Designing a minibinder for the Rho-GAP domain of Drosophila Rho GTPase-activating protein 68F

A lone tryptophan sits in a loop at the site we are considering, a patch of helices and loops on the Rho-GAP domain of Rho GTPase-activating protein 68F from Drosophila melanogaster.

Here is the target: VPLKFIVMNSPCLNSIPPIVRKCVDSLSITGVIDTEGIFRRSGNHSEIMALKERVNRGEDVDLKSVNVHVIAGLLKSFLRDLAEPLLTFELYEDVTGFLDWPKEERSRNVTQLIREKLPEENYELFKYIVEFLVRVMDCEDLNKMTSSNLAIVFGPNFLWSRSTSTSLEEIAPINAFVDFVLQNHKDIY

Here is the starting binder, a helical protein of 67 residues: GALEDLEKALEGGTADEIVEAFLALMKERDPKIQEQWVKYIEDNKDKKEAADFQIENYAYRIIKKSQ

Co-folded model of the target and the binder:
């Protein structure tokens, strides 16, 4: 389902889908955000799929007693299931070509790309998730999740090719782009 | 066939079952691509959960387009 459709047909605040806000709120709790390997470790697949189906039916799911890794998996699954990647197909060539830019130009070019080329809904959701992931990596002492670790997990959820190519060439540059955004978030936002 | 096997693995399989079905499909379609994925898995065995998730994402893209 396209992000614009979700935003139009859900009671979103600042273009953030309610299920995303619920996942982020639940995962942001002290003690939960500190969970070792949060986002890297797998949740129970059957539980993630069952919750995803309920959300897809329009149910208002309660995450209070749900395992941390299942909630994290649900958030990742939401991003993966978008009809177009959060970073959009339009940005694909710029993002996968990011490492070819001169290093001293990267911050300005990435900032311009994010602020000027993303549709409003995509910009707001990406910013919301990045700000949350910054909070996750700020708890690295306990959860062991660095910006690099989060980039590896979230890269494939933020961007993929429109084609069905199974080439691995996109993995490294997409992950590097996400890592750069996480490390330089203050400059970008 | 291999595509149907991957689809079933995505519906209810473990991560290992999804990877196995994915590699079987890659081998059927392009053995050179399959070899690249085997190397990727070996190179990332200390980050297995991330590698498994990457493969799952590619598998979903294949199934989504086949529909």
């Amino acid at each position: 389902v396209p992000l614009k459709f979700i935003v139009m047909n859900s009671p979103c605040l600042n273009s953030i889908p309610p299920i995303v806000r619920k996942c982020v709120d639940s995962l942001s709790i002290t003690g939960v955000i500190d969970t070792e390997g949060i986002f890297r470790r797998s949740g129970n697949h059957s539980e993630i799929m069952a919750l995803k189906e309920r959300v897809n039916r329009g149910e208002d799911v309660d995450l209070k007693s749900v395992n941390v890794h299942v909630i994290a998996g649900l958030l990742k699954s939401f991003l993966r299931d978008l009809a177009e990647p959060l970073l959009t197909f339009e940005l694909y060539e710029d993002v996968t070509g990011f490492l070819d830019w001169p290093k001293e130009e990267r911050s300005r070019n990435v900032t311009q790309l994010i602020r000027e080329k993303l549709p409003e809904e995509n910009y707001e959701l990406f910013k919301y998730i990045v700000e949350f992931l910054v909070r996750v990596m700020d708890c690295e002492d306990l959860n062991k999740m660095t910006s690099s670790n989060l980039a590896i997990v979230f890269g494939p959820n933020f961007l993929w090719s429109r084609s069905t190519s199974t080439s691995l060439e996109e993995i490294a540059p997409i992950n590097a782009f996400v890592d750069f955004v996480l490390q330089n978030h203050k400059d970008i936002y | 066939g291999a595509l149907e096997d991957l689809e079933k693995a995505l519906e209810g399989g473990t991560a290992d079952e999804i990877v196995e079905a994915f590699l079987a499909l890659m081998k059927e379609r392009d053995p050179k691509i399959q070899e690249q994925w085997v190397k990727y898995i070996e190179d990332n065995k200390d980050k297995k959960e991330a590698a498994d998730f990457q493969i799952e994402n590619y598998a979903y893209r294949i199934i989504k387009k086949s529909q």

Every structure and outcome below is computed, so treat each as a plausible prediction that no experiment has checked. Each variant is compared with the parent sequence, the best design so far, and only improvements are carried forward.

1. Is R61A worth making in the binder? Probably not; binding is predicted to fall. R61, on helix 4, rests against target W160 and forms a salt bridge with target E170. The alanine variant cannot be placed reliably on the target, so we can only infer that a methyl group is too small here.

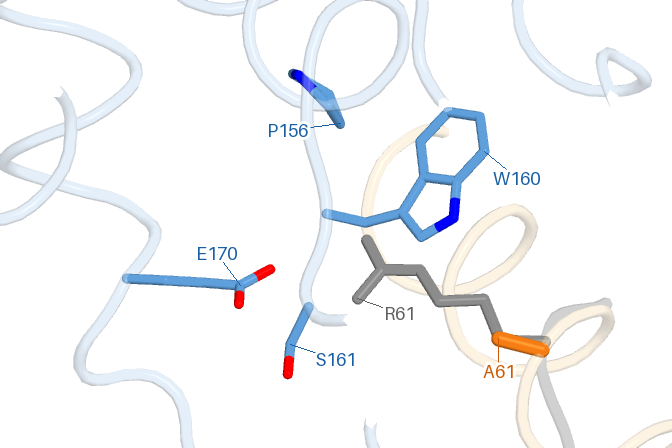
R61A laid onto the parent's pose, with the old side chain gray, the new one orange, and target P156, W160, S161 and E170 blue. These views use one predicted model apiece and draw its polar contacts as dashes; the description keeps to bonds found in a majority of the models.

2. Would you call N57S beneficial, detrimental or neutral? Neutral, by prediction. N57, on helix 4, touches target P156 and hydrogen-bonds to target R80. The shorter serine keeps only the proline contact, while binder Y58 settles against target E170, perhaps compensating.

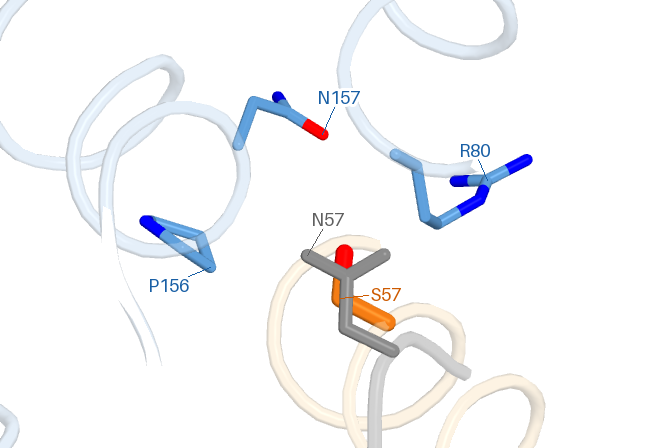
N57S beside target R80, P156 and N157.

3. Is it true that R61L would impair recognition of the target? No; recognition is expected to stay steady. Leucine gives up the salt bridge but lies against target P156 and W160. Binder Y58 loses its hydrogen bond to target E170, while binder K65 gains bonds to the target backbone, so gains and losses may cancel.

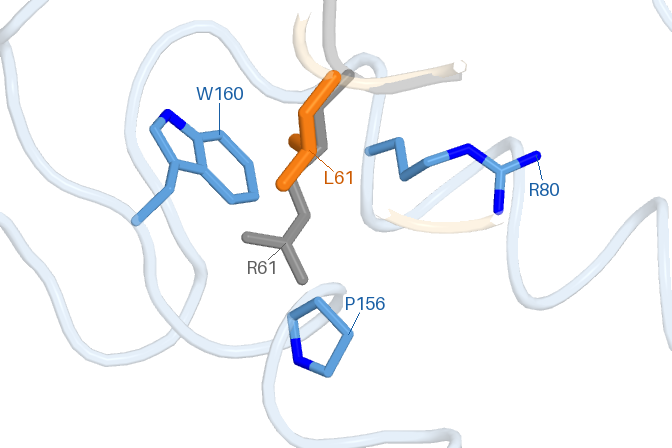
R61L, with the old binder laid onto the new pose, near target R80, P156 and W160.

4. What about I33N: is it worthwhile? Not for binding; little change is expected. On helix 3, I33 only grazes target T166, whereas asparagine hydrogen-bonds to its backbone and side chain. Such bonds may merely repay the cost of taking polar groups out of water.

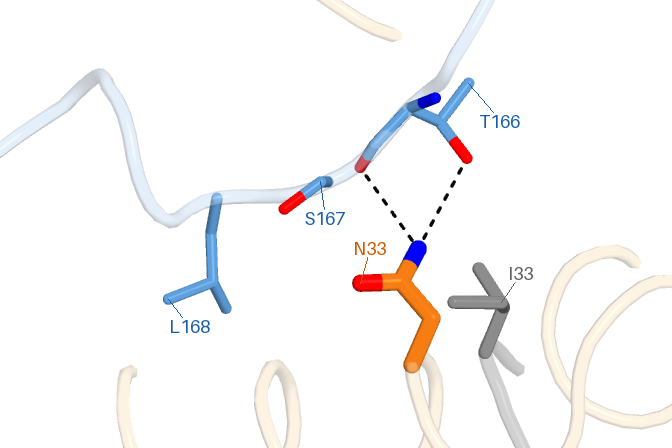
I33N beside target T166, S167 and L168.

5. Are K47A and K65A together helpful, harmful or neutral? Helpful, in the prediction, and both enter the parent sequence. K47, in a loop, has no stable partner, but A47 meets target R40; position 65, on helix 4, touches target T164 either way. The binder shifts and adds contacts, including its A50 with target V153. Removing positive charge near an arginine may help, but we cannot credit either mutation alone.

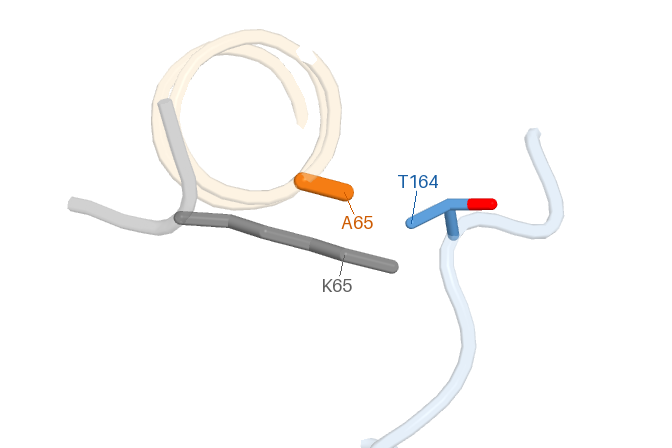
K65A beside target T164.

6. Would F53A impair recognition? No; recognition is predicted to improve, and the mutation is kept. F53, on helix 4, lies against target R80, P156 and N157, and alanine retains the first two. The contacts alone do not explain the gain, though the ring may crowd this largely polar spot.

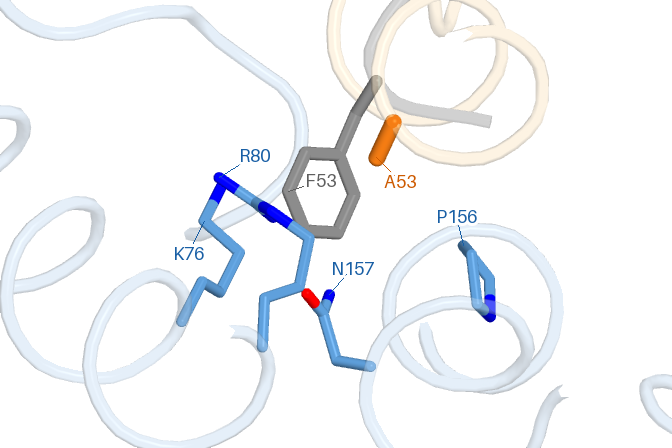
F53A among target K76, R80, P156 and N157.

7. Is R61L worth making in this parent sequence? Probably, yes; a gain in binding is predicted, and it carries forward. Arginine here bonds to the backbone of target S163 and S165 and pairs with target E170. Leucine instead nestles against target R80, P156 and W160, plausibly suiting their hydrocarbon surfaces. The binder shifts, bringing its E11, I33 and Q36 to target H45, S167 and L168, respectively. Notice that a previously neutral mutation can matter once the surrounding sequence changes.

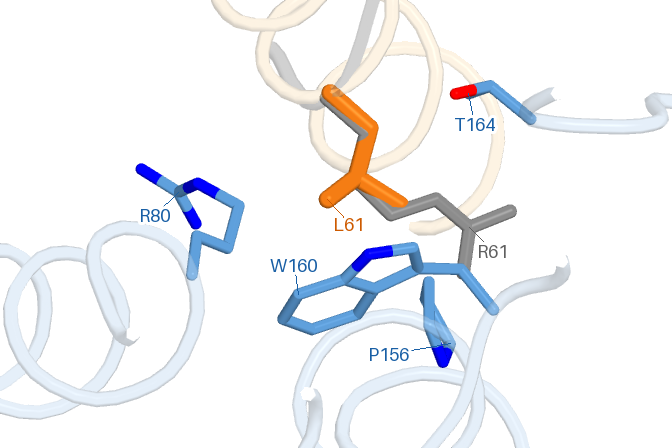
R61L, with the old binder laid onto the new pose, near target R80, P156, W160 and T164.

8. How would you class L61T: beneficial, detrimental or neutral? Detrimental, with a large predicted loss. Of leucine's three target partners, threonine keeps only W160. Like alanine, it seems too short to span the patch.

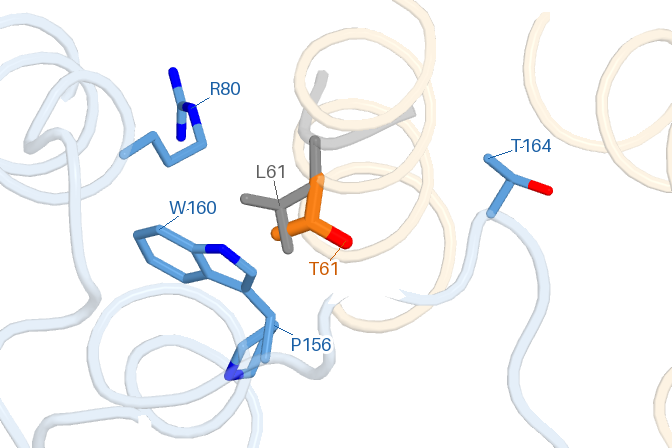
L61T near target R80, P156, W160 and T164.

9. Suppose someone claims that L10P would impair recognition: do you agree? The prediction is that it holds steady. L10, on helix 1, skims target H45; proline makes fuller contact as binder E11 loses its own. Proline often disrupts helices, but no net cost shows here.

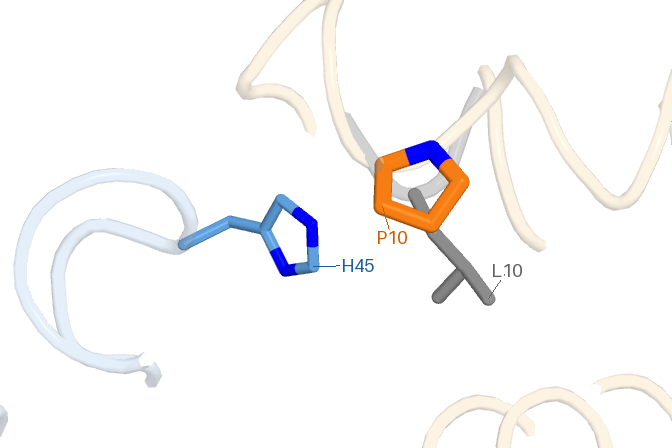
L10P beside target H45.

10. Would W37Y pay off? Probably not; weaker binding is predicted. W37, on helix 3, hydrogen-bonds to the backbone of target T166 and covers target L168 and I171. Tyrosine keeps the bond but misses I171, and binder M26 loses target T166. The larger ring system probably fills this hydrophobic surface better.

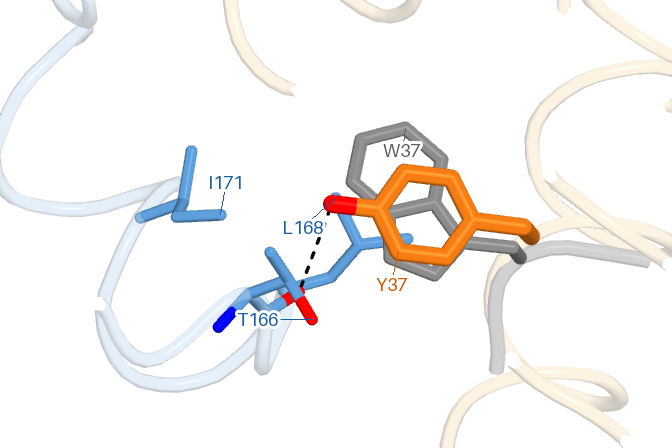
W37Y among target T166, L168 and I171.

11. Does E56K help, hurt or do neither? It is predicted to hurt. Both side chains hydrogen-bond from helix 4 to target S42, so the contacts offer no explanation. Charge reversal may be unwelcome at a site bearing target R40, R41 and R80.

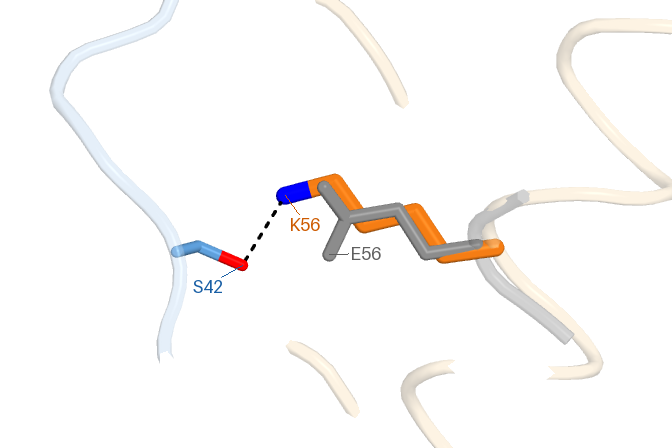
E56K beside target S42.

12. True or false: E11L would weaken recognition? False; it is expected to stay about level. E11, on helix 1, leans on target H45, while leucine only brushes target H45 and S46. The glutamate contact appears dispensable.

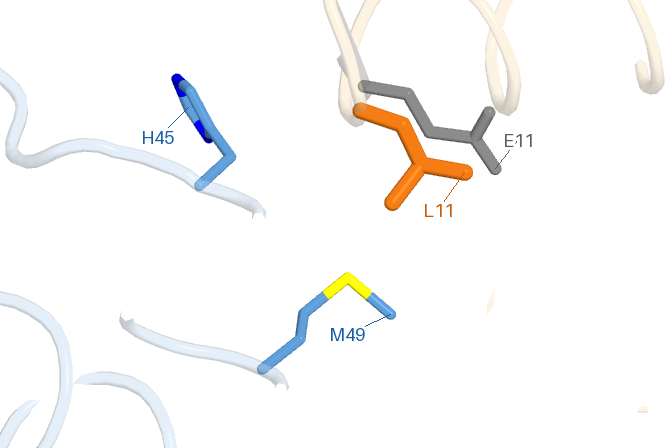
E11L near target H45 and M49.

13. Is there anything to gain from E11Q with Q36D? Not in predicted binding, which hardly moves. Q11 scarcely reaches target H45, and D36, on helix 3, loses glutamine's hydrogen bond to the backbone of target L168. New contacts from the binder's L10 backbone to target H45, and from its A50 to target R40, may offset this.

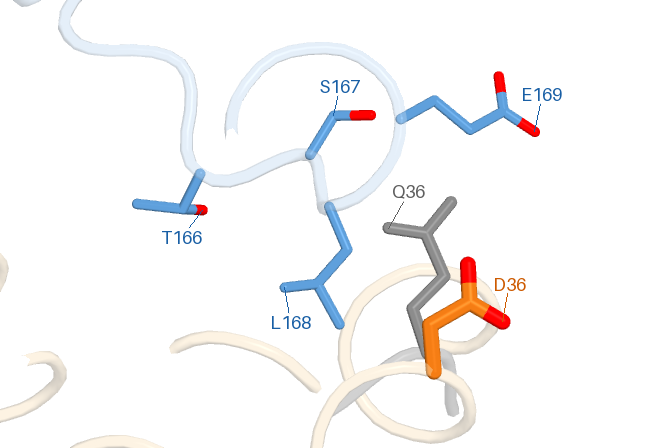
Q36D near target T166, S167, L168 and E169.

14. Is Y58F favorable, unfavorable or neutral? Strongly unfavorable, by prediction. Both rings reach from helix 4 to target P156 and I171, although binder W37 loses its hold on I171. Only a hydroxyl is removed, and these contacts do not account for so large an effect. In the starting design Y58 hydrogen-bonds to target E170, which hints at a polar role.

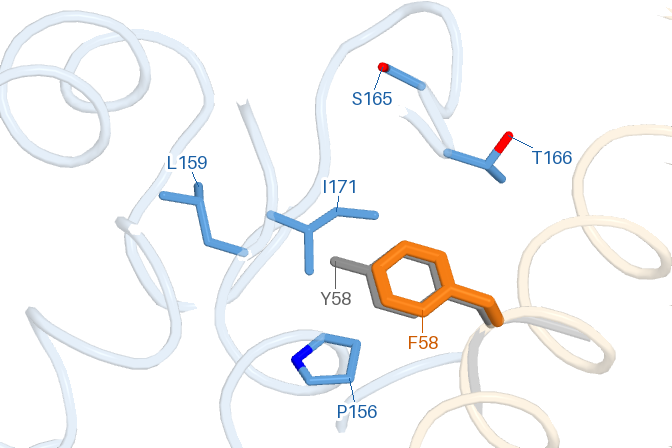
Y58F among target P156, L159, S165, T166 and I171.

15. Would recognition suffer from Q34Y with Y60R? Yes, it is predicted to suffer badly. Position 34, on helix 3, makes no lasting target contact either way. On helix 4, R60 keeps tyrosine's contacts with target H45 and R80 but puts two positive charges close together. Repulsion is a reasonable suspect, though neither mutation is tested alone.

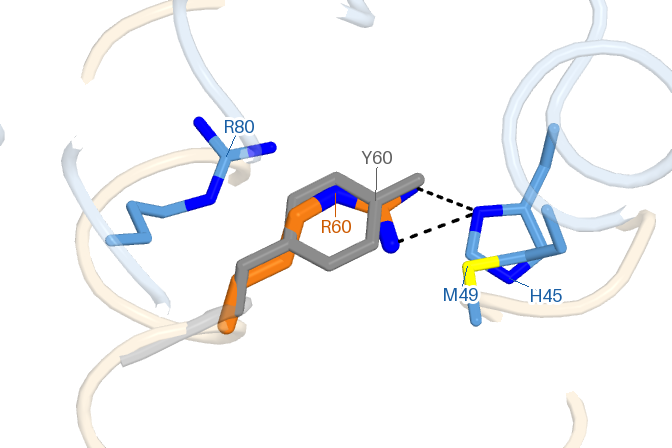
Y60R near target H45, M49 and R80.

16. Is N57S worth making in the present parent sequence? Probably, yes; tighter binding is predicted, and it is kept. Asparagine hydrogen-bonds to target R80 and the backbone of target V153; serine bonds to target R80 and N157, still touching P156. Serine makes neither bond in variant 2, so the intervening shifts may have brought these partners within reach.

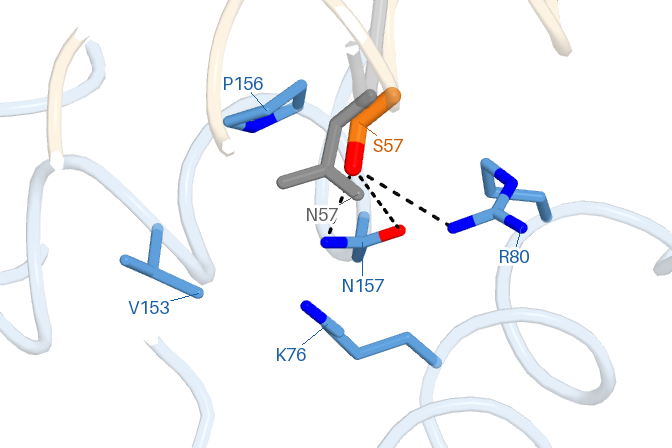
N57S among target K76, R80, V153, P156 and N157.

The best design combines K47A, F53A, N57S, R61L and K65A. It has a confidently modelled interface and is predicted to bind far better than the starting binder.

Its sequence is: GALEDLEKALEGGTADEIVEAFLALMKERDPKIQEQWVKYIEDNKDAKEAADAQIESYAYLIIKASQ

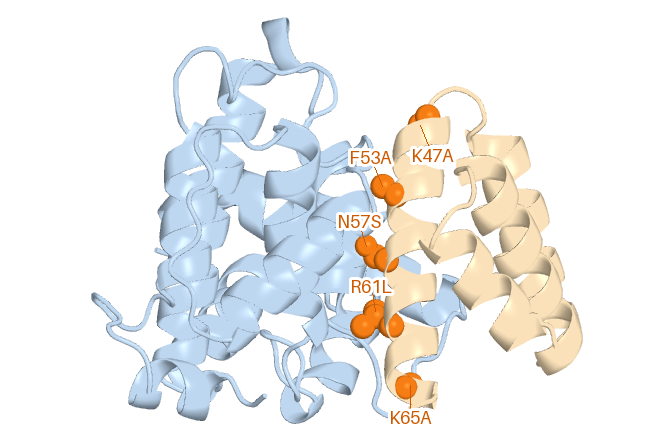
The final complex, with the target pale blue, the binder pale orange, and side chains that differ from the start as orange spheres.

So what does this target want? The predictions favor an interface carried by binder helix 4, with leucine at 61 against target P156 and W160, tyrosine at 58, and, in this pose, a small alanine at 53 and a hydrogen-bonding serine at 57. On helix 3 they favor tryptophan at 37, across target L168 and I171. Alanines at binder positions 47 and 65 are favored as a pair, while 10, 11, 33 and 36 tolerate the mutations tried.

The predictions argue against shortening binder position 61, shrinking the ring at 37 or removing the hydroxyl at 58. They also favor keeping added positive charge away from this arginine-rich site, with glutamate retained at binder position 56 and, less certainly, tyrosine at 60.